Redesigning a nanobody against a Pseudovibrio cold-shock protein

The target is the 'Cold-shock' DNA-binding domain-containing protein from Pseudovibrio, and the binder is a nanobody; residues in each are numbered sequentially along the chain shown.

Target: MNLVQFGTVKSFDHLAGKGWITPDDGSHDIMVKRAAVKKARLGQICEGQTLGFRVSGTASSAIDLWATFSNR

Starting nanobody: QVQLQESGGGLVQPGGSLRLSCAASGTILSNVLTGWYRQAPGKERELVASIEANGRIHYAESVEGRFTISRDNVKNTLYLQMNSLKPEDTAMYYCRDHDSKSWGQGTQVTVSS

Predicted structure:
């Protein structure tokens, strides 16, 4: 039902409260909304940041976000 | 240059097991998000399992309880233990380094009744 994916933040417009994630599997860019970022307690998200997220089979936006851990 | 080489695929009967390996060079797997994807004929590539640098693991719902992802940091190798295999698990399996956006060449898993 809800698929786990990973992707890279392409952009986030802080005034509009929305942005885009480019999924790693090559599928279409997915919208990310400020509400989802806030629910995930991520603070600001930035271009180039890798996130985990879920996409509902009927929704066009990312839900249940999390920051992936990297030692870089 | 990051290189990923999958192995361990093959032909197996339903209920069988396989262990896939992904040997990595040019990256340190314990520092990055890595995972396994699969693509069956006529379908889009889908995430199967992932492991983050801190060890946090995620599975596709369709494989949870049957597949286990793991990482050997000494050998710099990612594994996928596949148990209780079903015909719907038939696919080309790919290793992914999400940080460098690299893919391996794939290893074929065929589950035939």
């Amino acid at each position: 039902m809800n698929l786990v994916q990973f992707g890279t933040v392409k952009s986030f417009d802080h005034l509009a409260g929305k942005g885009w994630i480019t999924p790693d599997d090559g599928s279409h860019d997915i919208m990310v909304k400020r509400a989802a970022v806030k629910k995930a307690r991520l603070g600001q998200i930035c271009e180039g940041q890798t996130l985990g997220f879920r996409v509902s089979g009927t929704a066009s936006s990312a839900i249940d976000l999390w920051a992936t851990f990297s030692n870089r | 240059q990051v290189q990923l080489q999958e192995s361990g695929g093959g032909l197996v009967q339903p209920g069988g097991s396989l262990r896939l390996s992904c040997a990595a060079s040019g990256t340190i797997l314990s520092n990055v998000l890595t995972g396994w994807y699969r693509q069956a004929p006529g379908k889009e590539r889908e995430l199967v399992a992932s492991i983050e640098a801190n060890g946090r693991i995620h599975y596709a719902e369709s494989v949870e309880g049957r597949f286990t992802i793991s990482r050997d940091n000494v050998k710099n190798t990612l594994y996928l233990q596949m148990n209780s295999l079903k015909p719907e698990d038939t696919a080309m399996y790919y290793c992914r380094d999400h940080d460098s956006k690299s893919w391996g060449q794939g290893t074929q898993v065929t589950v035939s009744s």

Every structure here is a computer model, and every effect on binding is a prediction scored from such models, not a laboratory measurement.

The first step makes a single substitution in CDR3, p.Arg96Leu. It is computed to be favorable and is carried forward. The starting nanobody has no trustworthy model of its bound state, so what Arg96 was doing is unknown. With Leu96 a usable model appears, in which the leucine only grazes the target's Asp24. That light touch does not explain the gain.

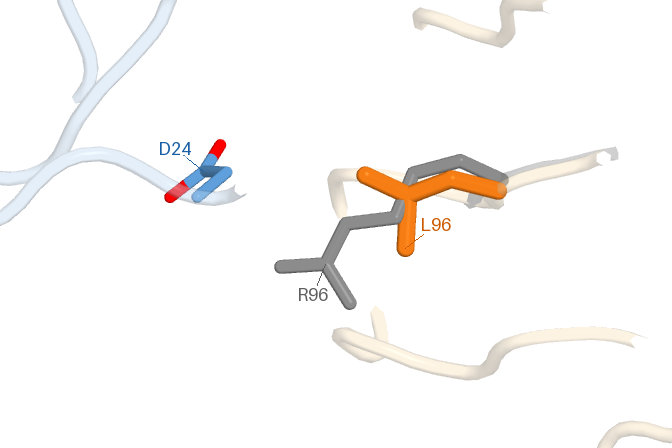
Close-up of p.Arg96Leu near target residue Asp24, with the old side chain in gray, the new one in orange and the target in blue. Only one of the repeated predictions is pictured each time, with dashes for its possible hydrogen bonds; the description keeps to bonds found in a majority of the models.

The second step combines p.Ser50Asn and p.Asn54Asp in CDR2 with p.Leu96Ile in CDR3. Together they rank worse, and none is kept. In the best design so far, binder Ser50 sits against the target's Phe6 and Asn54 against its Phe69, while Leu96 grazes Asp24. The new trio yields no reliable model. One plausible cause is the negative charge of Asp54 beside an aromatic ring, but the three changes cannot be separated.

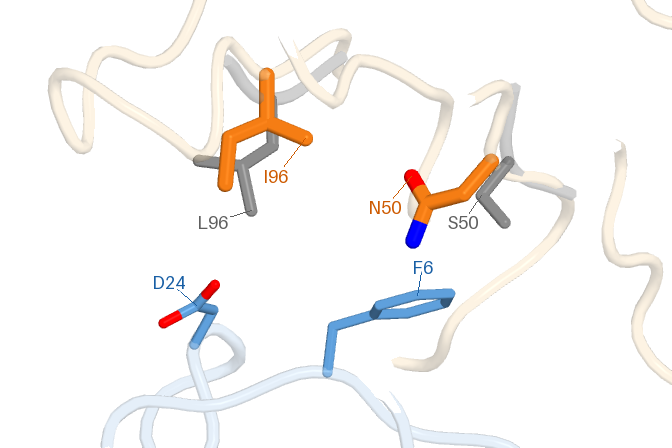
Close-up of p.Ser50Asn and p.Leu96Ile, with target residues Phe6 and Asp24.

Next come p.Arg56Met in CDR2 and p.Leu96Asn in CDR3. The pair is predicted to weaken binding greatly, so both are dropped. Binder Arg56 had been lying against the target's Trp66, and no dependable model shows what Met56 or Asn96 would do instead. Methionine gives up arginine's positive charge, which may have suited the aromatic Trp66, though Asn96 could equally be to blame.

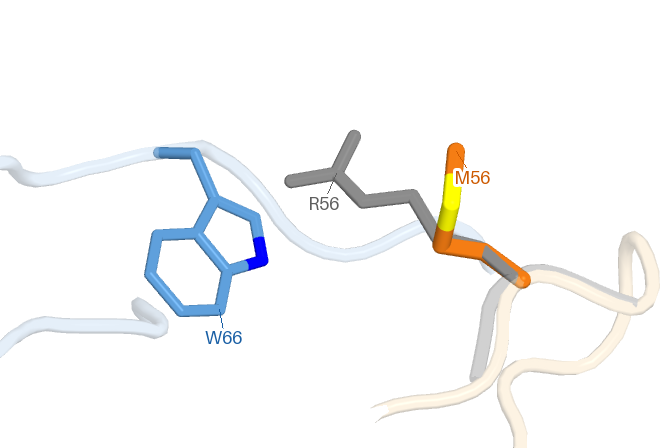
Close-up of p.Arg56Met laid onto the earlier design's pose, with target residue Trp66.

This step pairs p.Asn54Met in CDR2 with p.Leu96Ile in CDR3. It is predicted to be beneficial, and both substitutions are carried forward. Met54 leaves the target's Phe69 and brushes Asn71, while Ile96 keeps the same faint contact with Asp24. Nearby, binder His58 now rests on Val4, but Glu52 loses a hydrogen bond to the backbone of Phe69 and Ala53 its contact with Ser70. With gains and losses so mixed, the contacts do not account for the improvement.

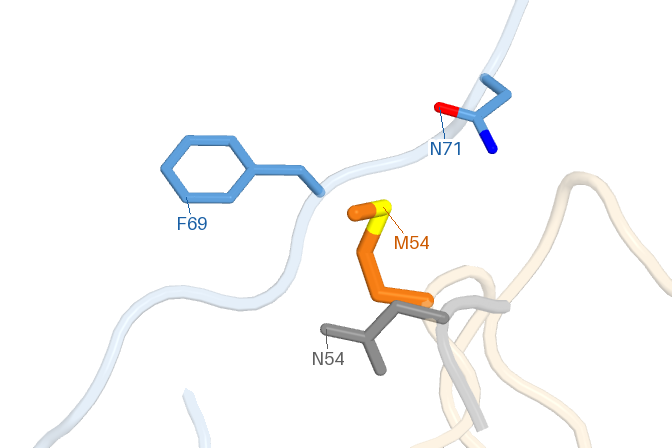
Close-up of p.Asn54Met, with target residues Phe69 and Asn71.

Now CDR3 is changed alone, with p.Ile96Arg. The substitution ranks worse and is not kept. Ile96 had made only slight contact with the target's Asp24. An arginine facing an aspartate looks sensible on charge alone, yet no convincing bound model forms, and the contacts offer no reason why.

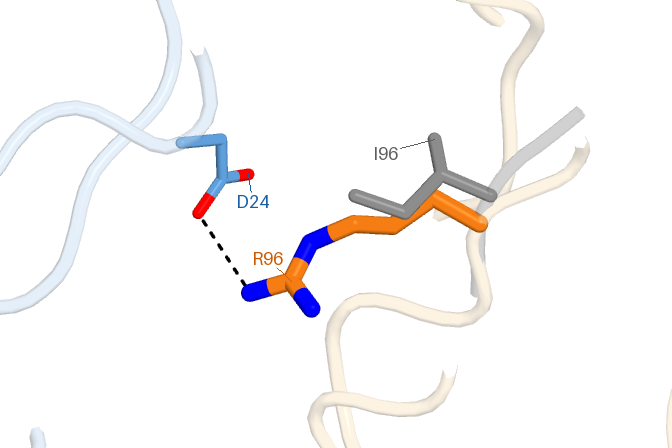
Close-up of p.Ile96Arg, with target residue Asp24.

Three substitutions follow: p.Asn31Gln and p.Leu33Ser in CDR1, and p.His98Val in CDR3. As a set they are computed to be strongly unfavorable, and the best design so far stands. There, Asn31 hydrogen-bonds to Asn71 of the target through both its backbone and its side chain, Leu33 covers Phe6, and His98 touches Phe6 and hydrogen-bonds to Asp24. The changed trio has no reliable model. Trading greasy Leu33 for a small polar serine may uncover Phe6, but nothing here isolates that effect.

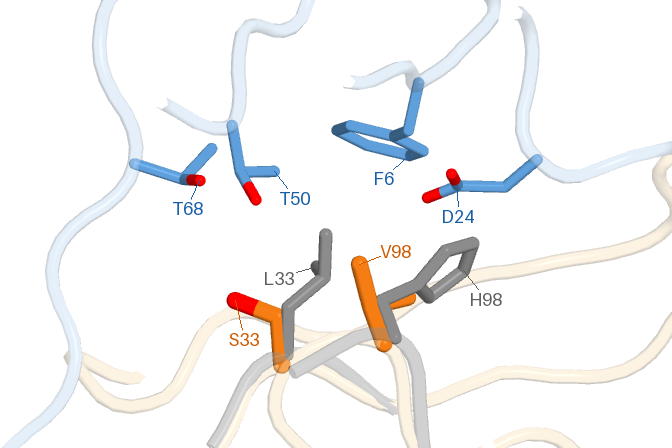
Close-up of p.His98Val and p.Leu33Ser laid onto the earlier design's pose, with target residues Phe6, Asp24, Thr50 and Thr68.

The next step brings together p.Leu33Ser in CDR1, p.Ala53Thr in CDR2 and p.Ile96Arg in CDR3. The combination is predicted to strengthen binding, and all three are carried forward. The nanobody shifts on the target. Ser33 leaves Phe6 and rests on Thr68, pairing with it backbone to backbone; Thr53 settles against Phe69 and Ser70; and Arg96 forms a salt bridge with Asp24. Opposite charges probably help at that last contact. Since p.Ile96Arg ranked worse alone, its value seems to depend on one or both of its partners.

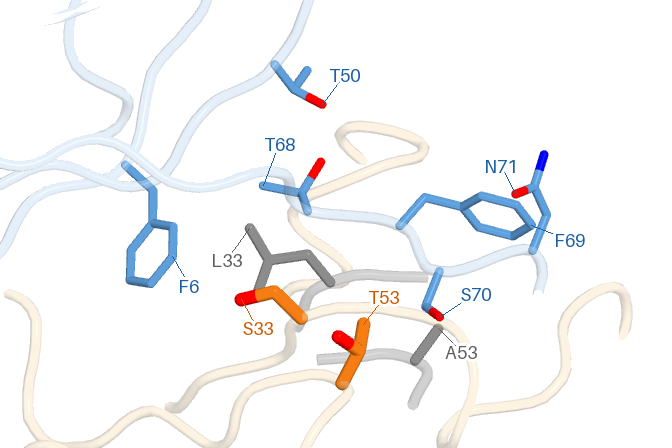
Close-up of p.Leu33Ser and p.Ala53Thr, with target residues Phe6, Thr50, Thr68, Phe69, Ser70 and Asn71.

Here p.Asn31Phe in CDR1, p.Glu52Tyr in CDR2 and p.His98Asp in CDR3 are made at once. They are predicted to be highly deleterious, and all are dropped. In the best design so far, Asn31 lies on Phe69 and pairs by backbone with Ser70, Glu52 touches Phe6 and hydrogen-bonds to Trp66, and His98 sits on Phe6 and Thr68. None of this can be traced in the variant, which lacks a trustworthy model. Tyrosine's neutral, bulkier side chain may not replace Glu52, though any of the three could be responsible.

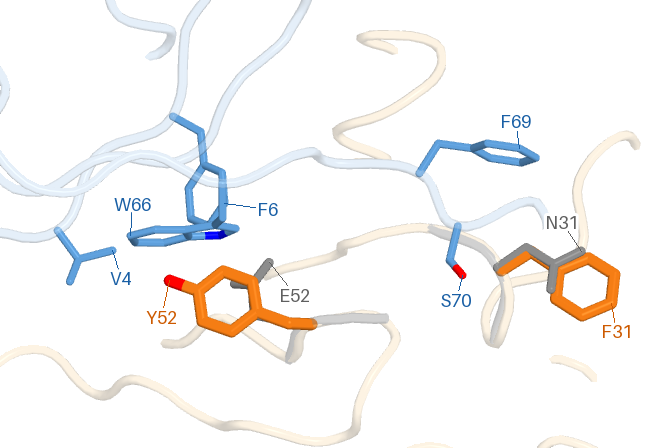
Close-up of p.Glu52Tyr and p.Asn31Phe laid onto the earlier design's pose, with target residues Val4, Phe6, Trp66, Phe69 and Ser70.

In this step p.Glu52Asp in CDR2 accompanies p.Arg96Tyr in CDR3. The double change ranks far worse and goes no further. It puts at risk both Glu52's hydrogen bond to the target's Trp66 and Arg96's salt bridge with Asp24, and no bound model can be relied on afterward. Aspartate keeps the charge but is shorter, while tyrosine has no positive charge to offer Asp24; either loss might matter.

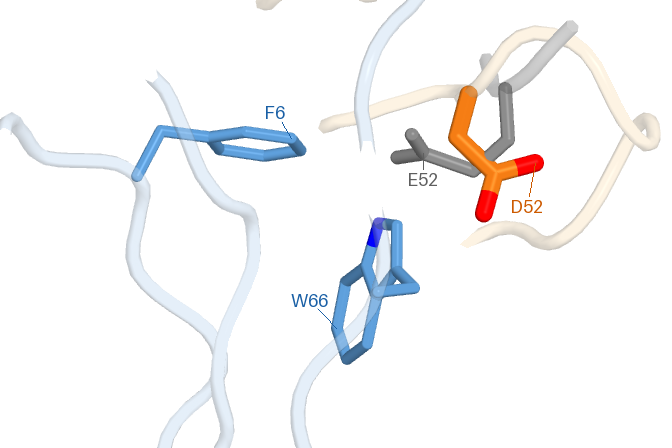
Close-up of p.Glu52Asp, with target residues Phe6 and Trp66.

A lone CDR1 substitution, p.Ser33Gly, comes next. It is predicted to weaken binding severely, and Ser33 stays. This time there is a model to compare: the nanobody moves, Gly33 merely skims the target's Thr68, and the backbone pairing there is gone. Asn31 also loses Phe69 and Ser70. New framework contacts, including Tyr37 on Phe6 and Leu47 on Trp66, do not make up for it. Glycine's lack of a side chain is a likely reason.

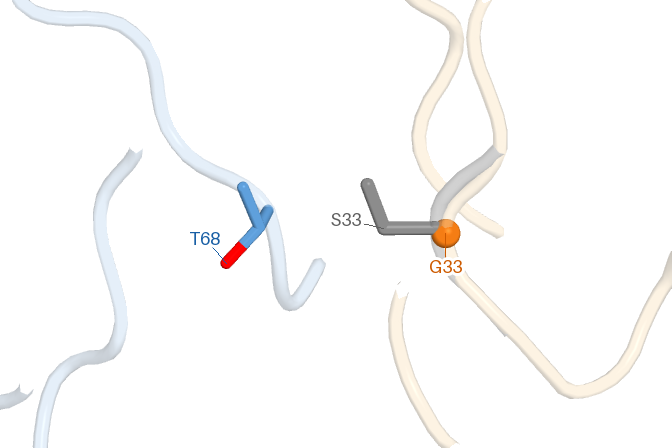
Close-up of p.Ser33Gly, with the old binder laid onto the new pose, and target residue Thr68.

Two tryptophans are tried in CDR2, p.Ser50Trp and p.Glu52Trp. The pair is computed to be very unfavorable, and neither is kept. Ser50 is a small residue against the target's Phe6, and neighboring Glu52 touches Phe6 while hydrogen-bonding to Trp66. No dependable pose survives the change. Two large side chains may simply be too big for this spot, though their separate effects are unknown.

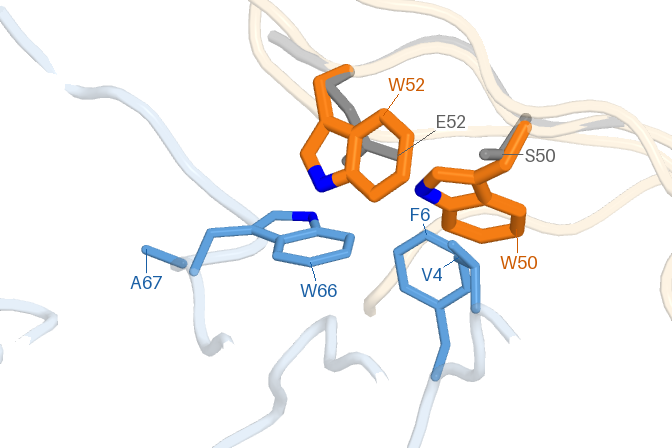
Close-up of p.Glu52Trp and p.Ser50Trp laid onto the earlier design's pose, with target residues Val4, Phe6, Trp66 and Ala67.

This step joins p.Asn31Gln and p.Val32Thr in CDR1 to p.Asp99Asn in CDR3. The set ranks better, and all three are carried forward. Gln31 keeps its predecessor's contacts with Phe69 and Ser70 and also rests on Ser70, perhaps because it is longer. Thr32 swaps contact with Phe69 for a hydrogen bond to the backbone of Thr68. Asn99 keeps its hydrogen bond to Thr68 but loses the one to Thr50. Elsewhere, binder Lys101 gains a salt bridge with Asp24. No single change can claim the gain.

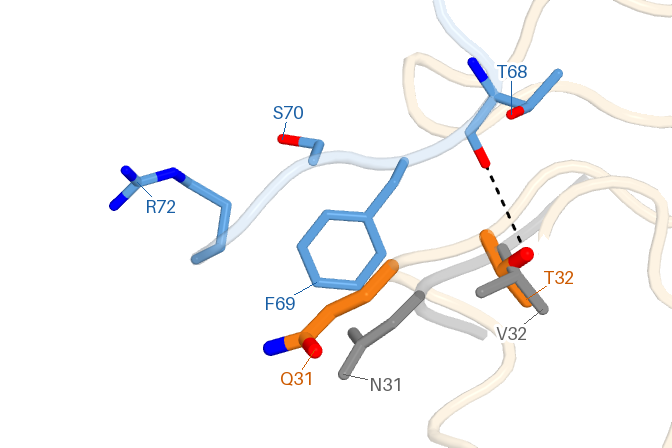
Close-up of p.Asn31Gln and p.Val32Thr, with target residues Thr68, Phe69, Ser70 and Arg72.

Three more are combined: p.Ser50Leu and p.Glu52Tyr in CDR2, with p.Asn99His in CDR3. They are predicted to be sharply deleterious together, and all are discarded. Ser50 and Glu52 both touch the target's Phe6, Glu52 hydrogen-bonds to Trp66, and Asn99 does so to Thr68. The variant has no reliable pose. The added bulk at all three positions may be hard to fit, but which one matters most stays open.

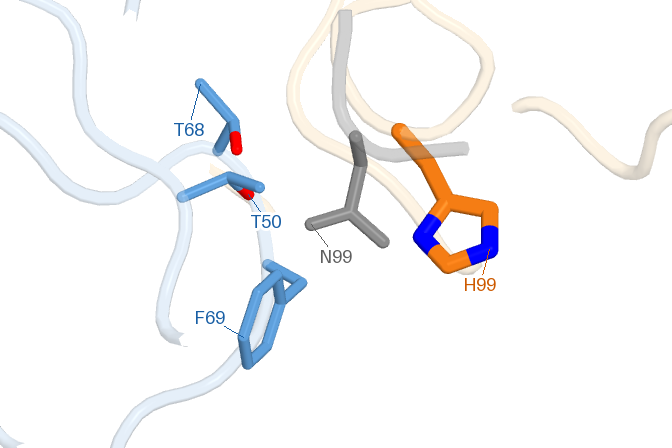
Close-up of p.Asn99His, with target residues Thr50, Thr68 and Phe69.

CDR3 is then altered at one position, p.His98Arg. This substitution ranks far worse, so His98 remains. The histidine rests on the target's Phe6, and with arginine there the model of the complex is no longer credible. Because nothing else changed, the effect belongs to this residue: a long, charged side chain probably suits greasy Phe6 poorly.

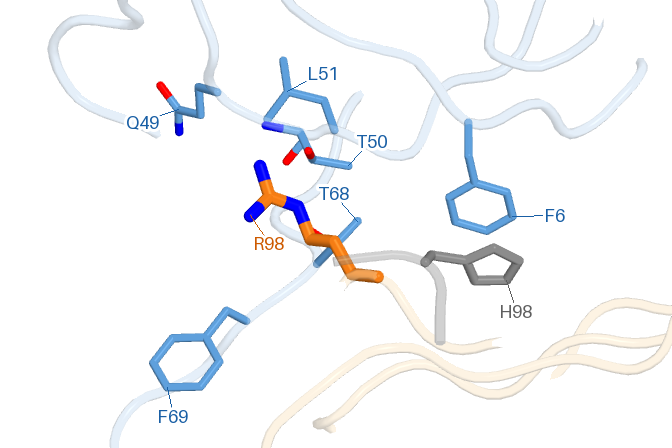
Close-up of p.His98Arg laid onto the earlier design's pose, with target residues Phe6, Gln49, Thr50, Leu51, Thr68 and Phe69.

The same position is tested with p.His98Val. It is predicted to be beneficial and is carried forward. Val98 keeps hold of the target's Phe6 and adds Thr68, while Ser33 and Leu47 also reach Phe6 and Asn99 regains a hydrogen bond to Thr50. Thr32's hydrogen bond to the backbone of Thr68 is lost. A compact, nonpolar side chain plausibly suits Phe6. This substitution belonged to an earlier trio that ranked far worse, but all three members are now in the best design so far, a reminder that context matters.

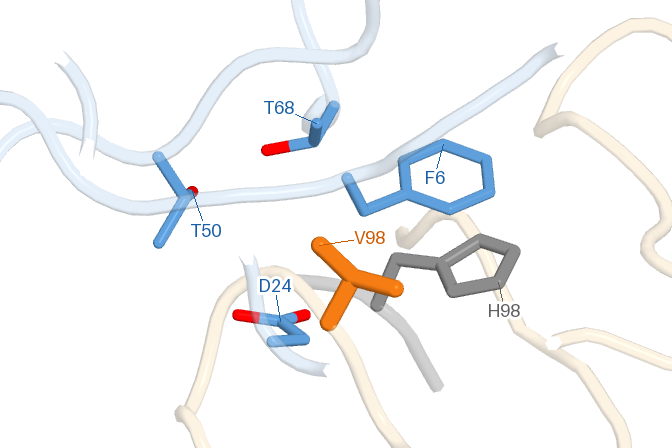
Close-up of p.His98Val, with target residues Phe6, Asp24, Thr50 and Thr68.

The next set is p.Ser33Arg in CDR1, p.His58Trp in CDR2 and p.Lys101Gly in CDR3. It is computed to be strongly unfavorable, and none is kept. Ser33 sits on the target's Phe6 and Thr68, His58 on Val4, and Lys101 on Thr8 and Thr50, with a hydrogen bond to the backbone of Gly48. No trustworthy model replaces these contacts. Glycine has no side chain to do lysine's work, but the other two changes may contribute.

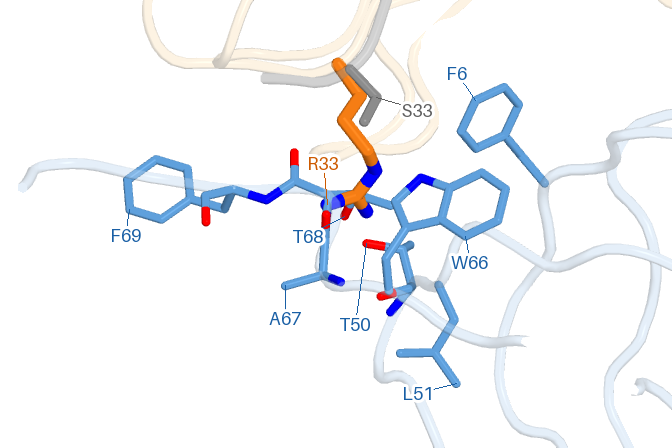
Close-up of p.Ser33Arg laid onto the earlier design's pose, with target residues Phe6, Thr50, Leu51, Trp66, Ala67, Thr68 and Phe69.

The overall best is therefore the design that gained p.His98Val, and it ranks far better than the starting nanobody.

Best design: QVQLQESGGGLVQPGGSLRLSCAASGTILSQTSTGWYRQAPGKERELVASIETMGRIHYAESVEGRFTISRDNVKNTLYLQMNSLKPEDTAMYYCRDVNSKSWGQGTQVTVSS

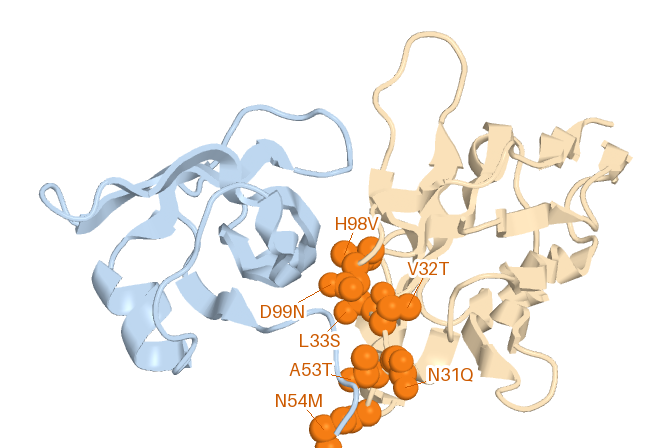
The whole final complex, with the target in pale blue, the binder in pale orange, and side chains that differ from the start as orange spheres.

What does this target want from a binder? The predictions favor a small, nonpolar residue at 98 against Phe6 and Thr68; arginine there fails on its own, and aspartate fails in company. At 33 they favor serine, which pairs by backbone with Thr68, over glycine, while arginine fared badly only as part of a set. Beside them, Ser50 and Glu52 are best left alone: every set that replaced either one ranked worse, though none was tested singly. Glu52 offers a hydrogen bond to Trp66, and larger residues at either position look risky.

Around the edge, polar and charged side chains seem to fit. Gln31 and Thr53 line Phe69 and Ser70, Asn99 hydrogen-bonds to Thr50 and Thr68, and Lys101 reaches the backbone of Gly48. Arg96 forms a salt bridge with Asp24, but it helped only alongside other changes, so charge matching alone is no guarantee. The broader lesson is to keep Phe6 covered with compact residues, surround it with polar contacts, and retest a substitution when its surroundings change.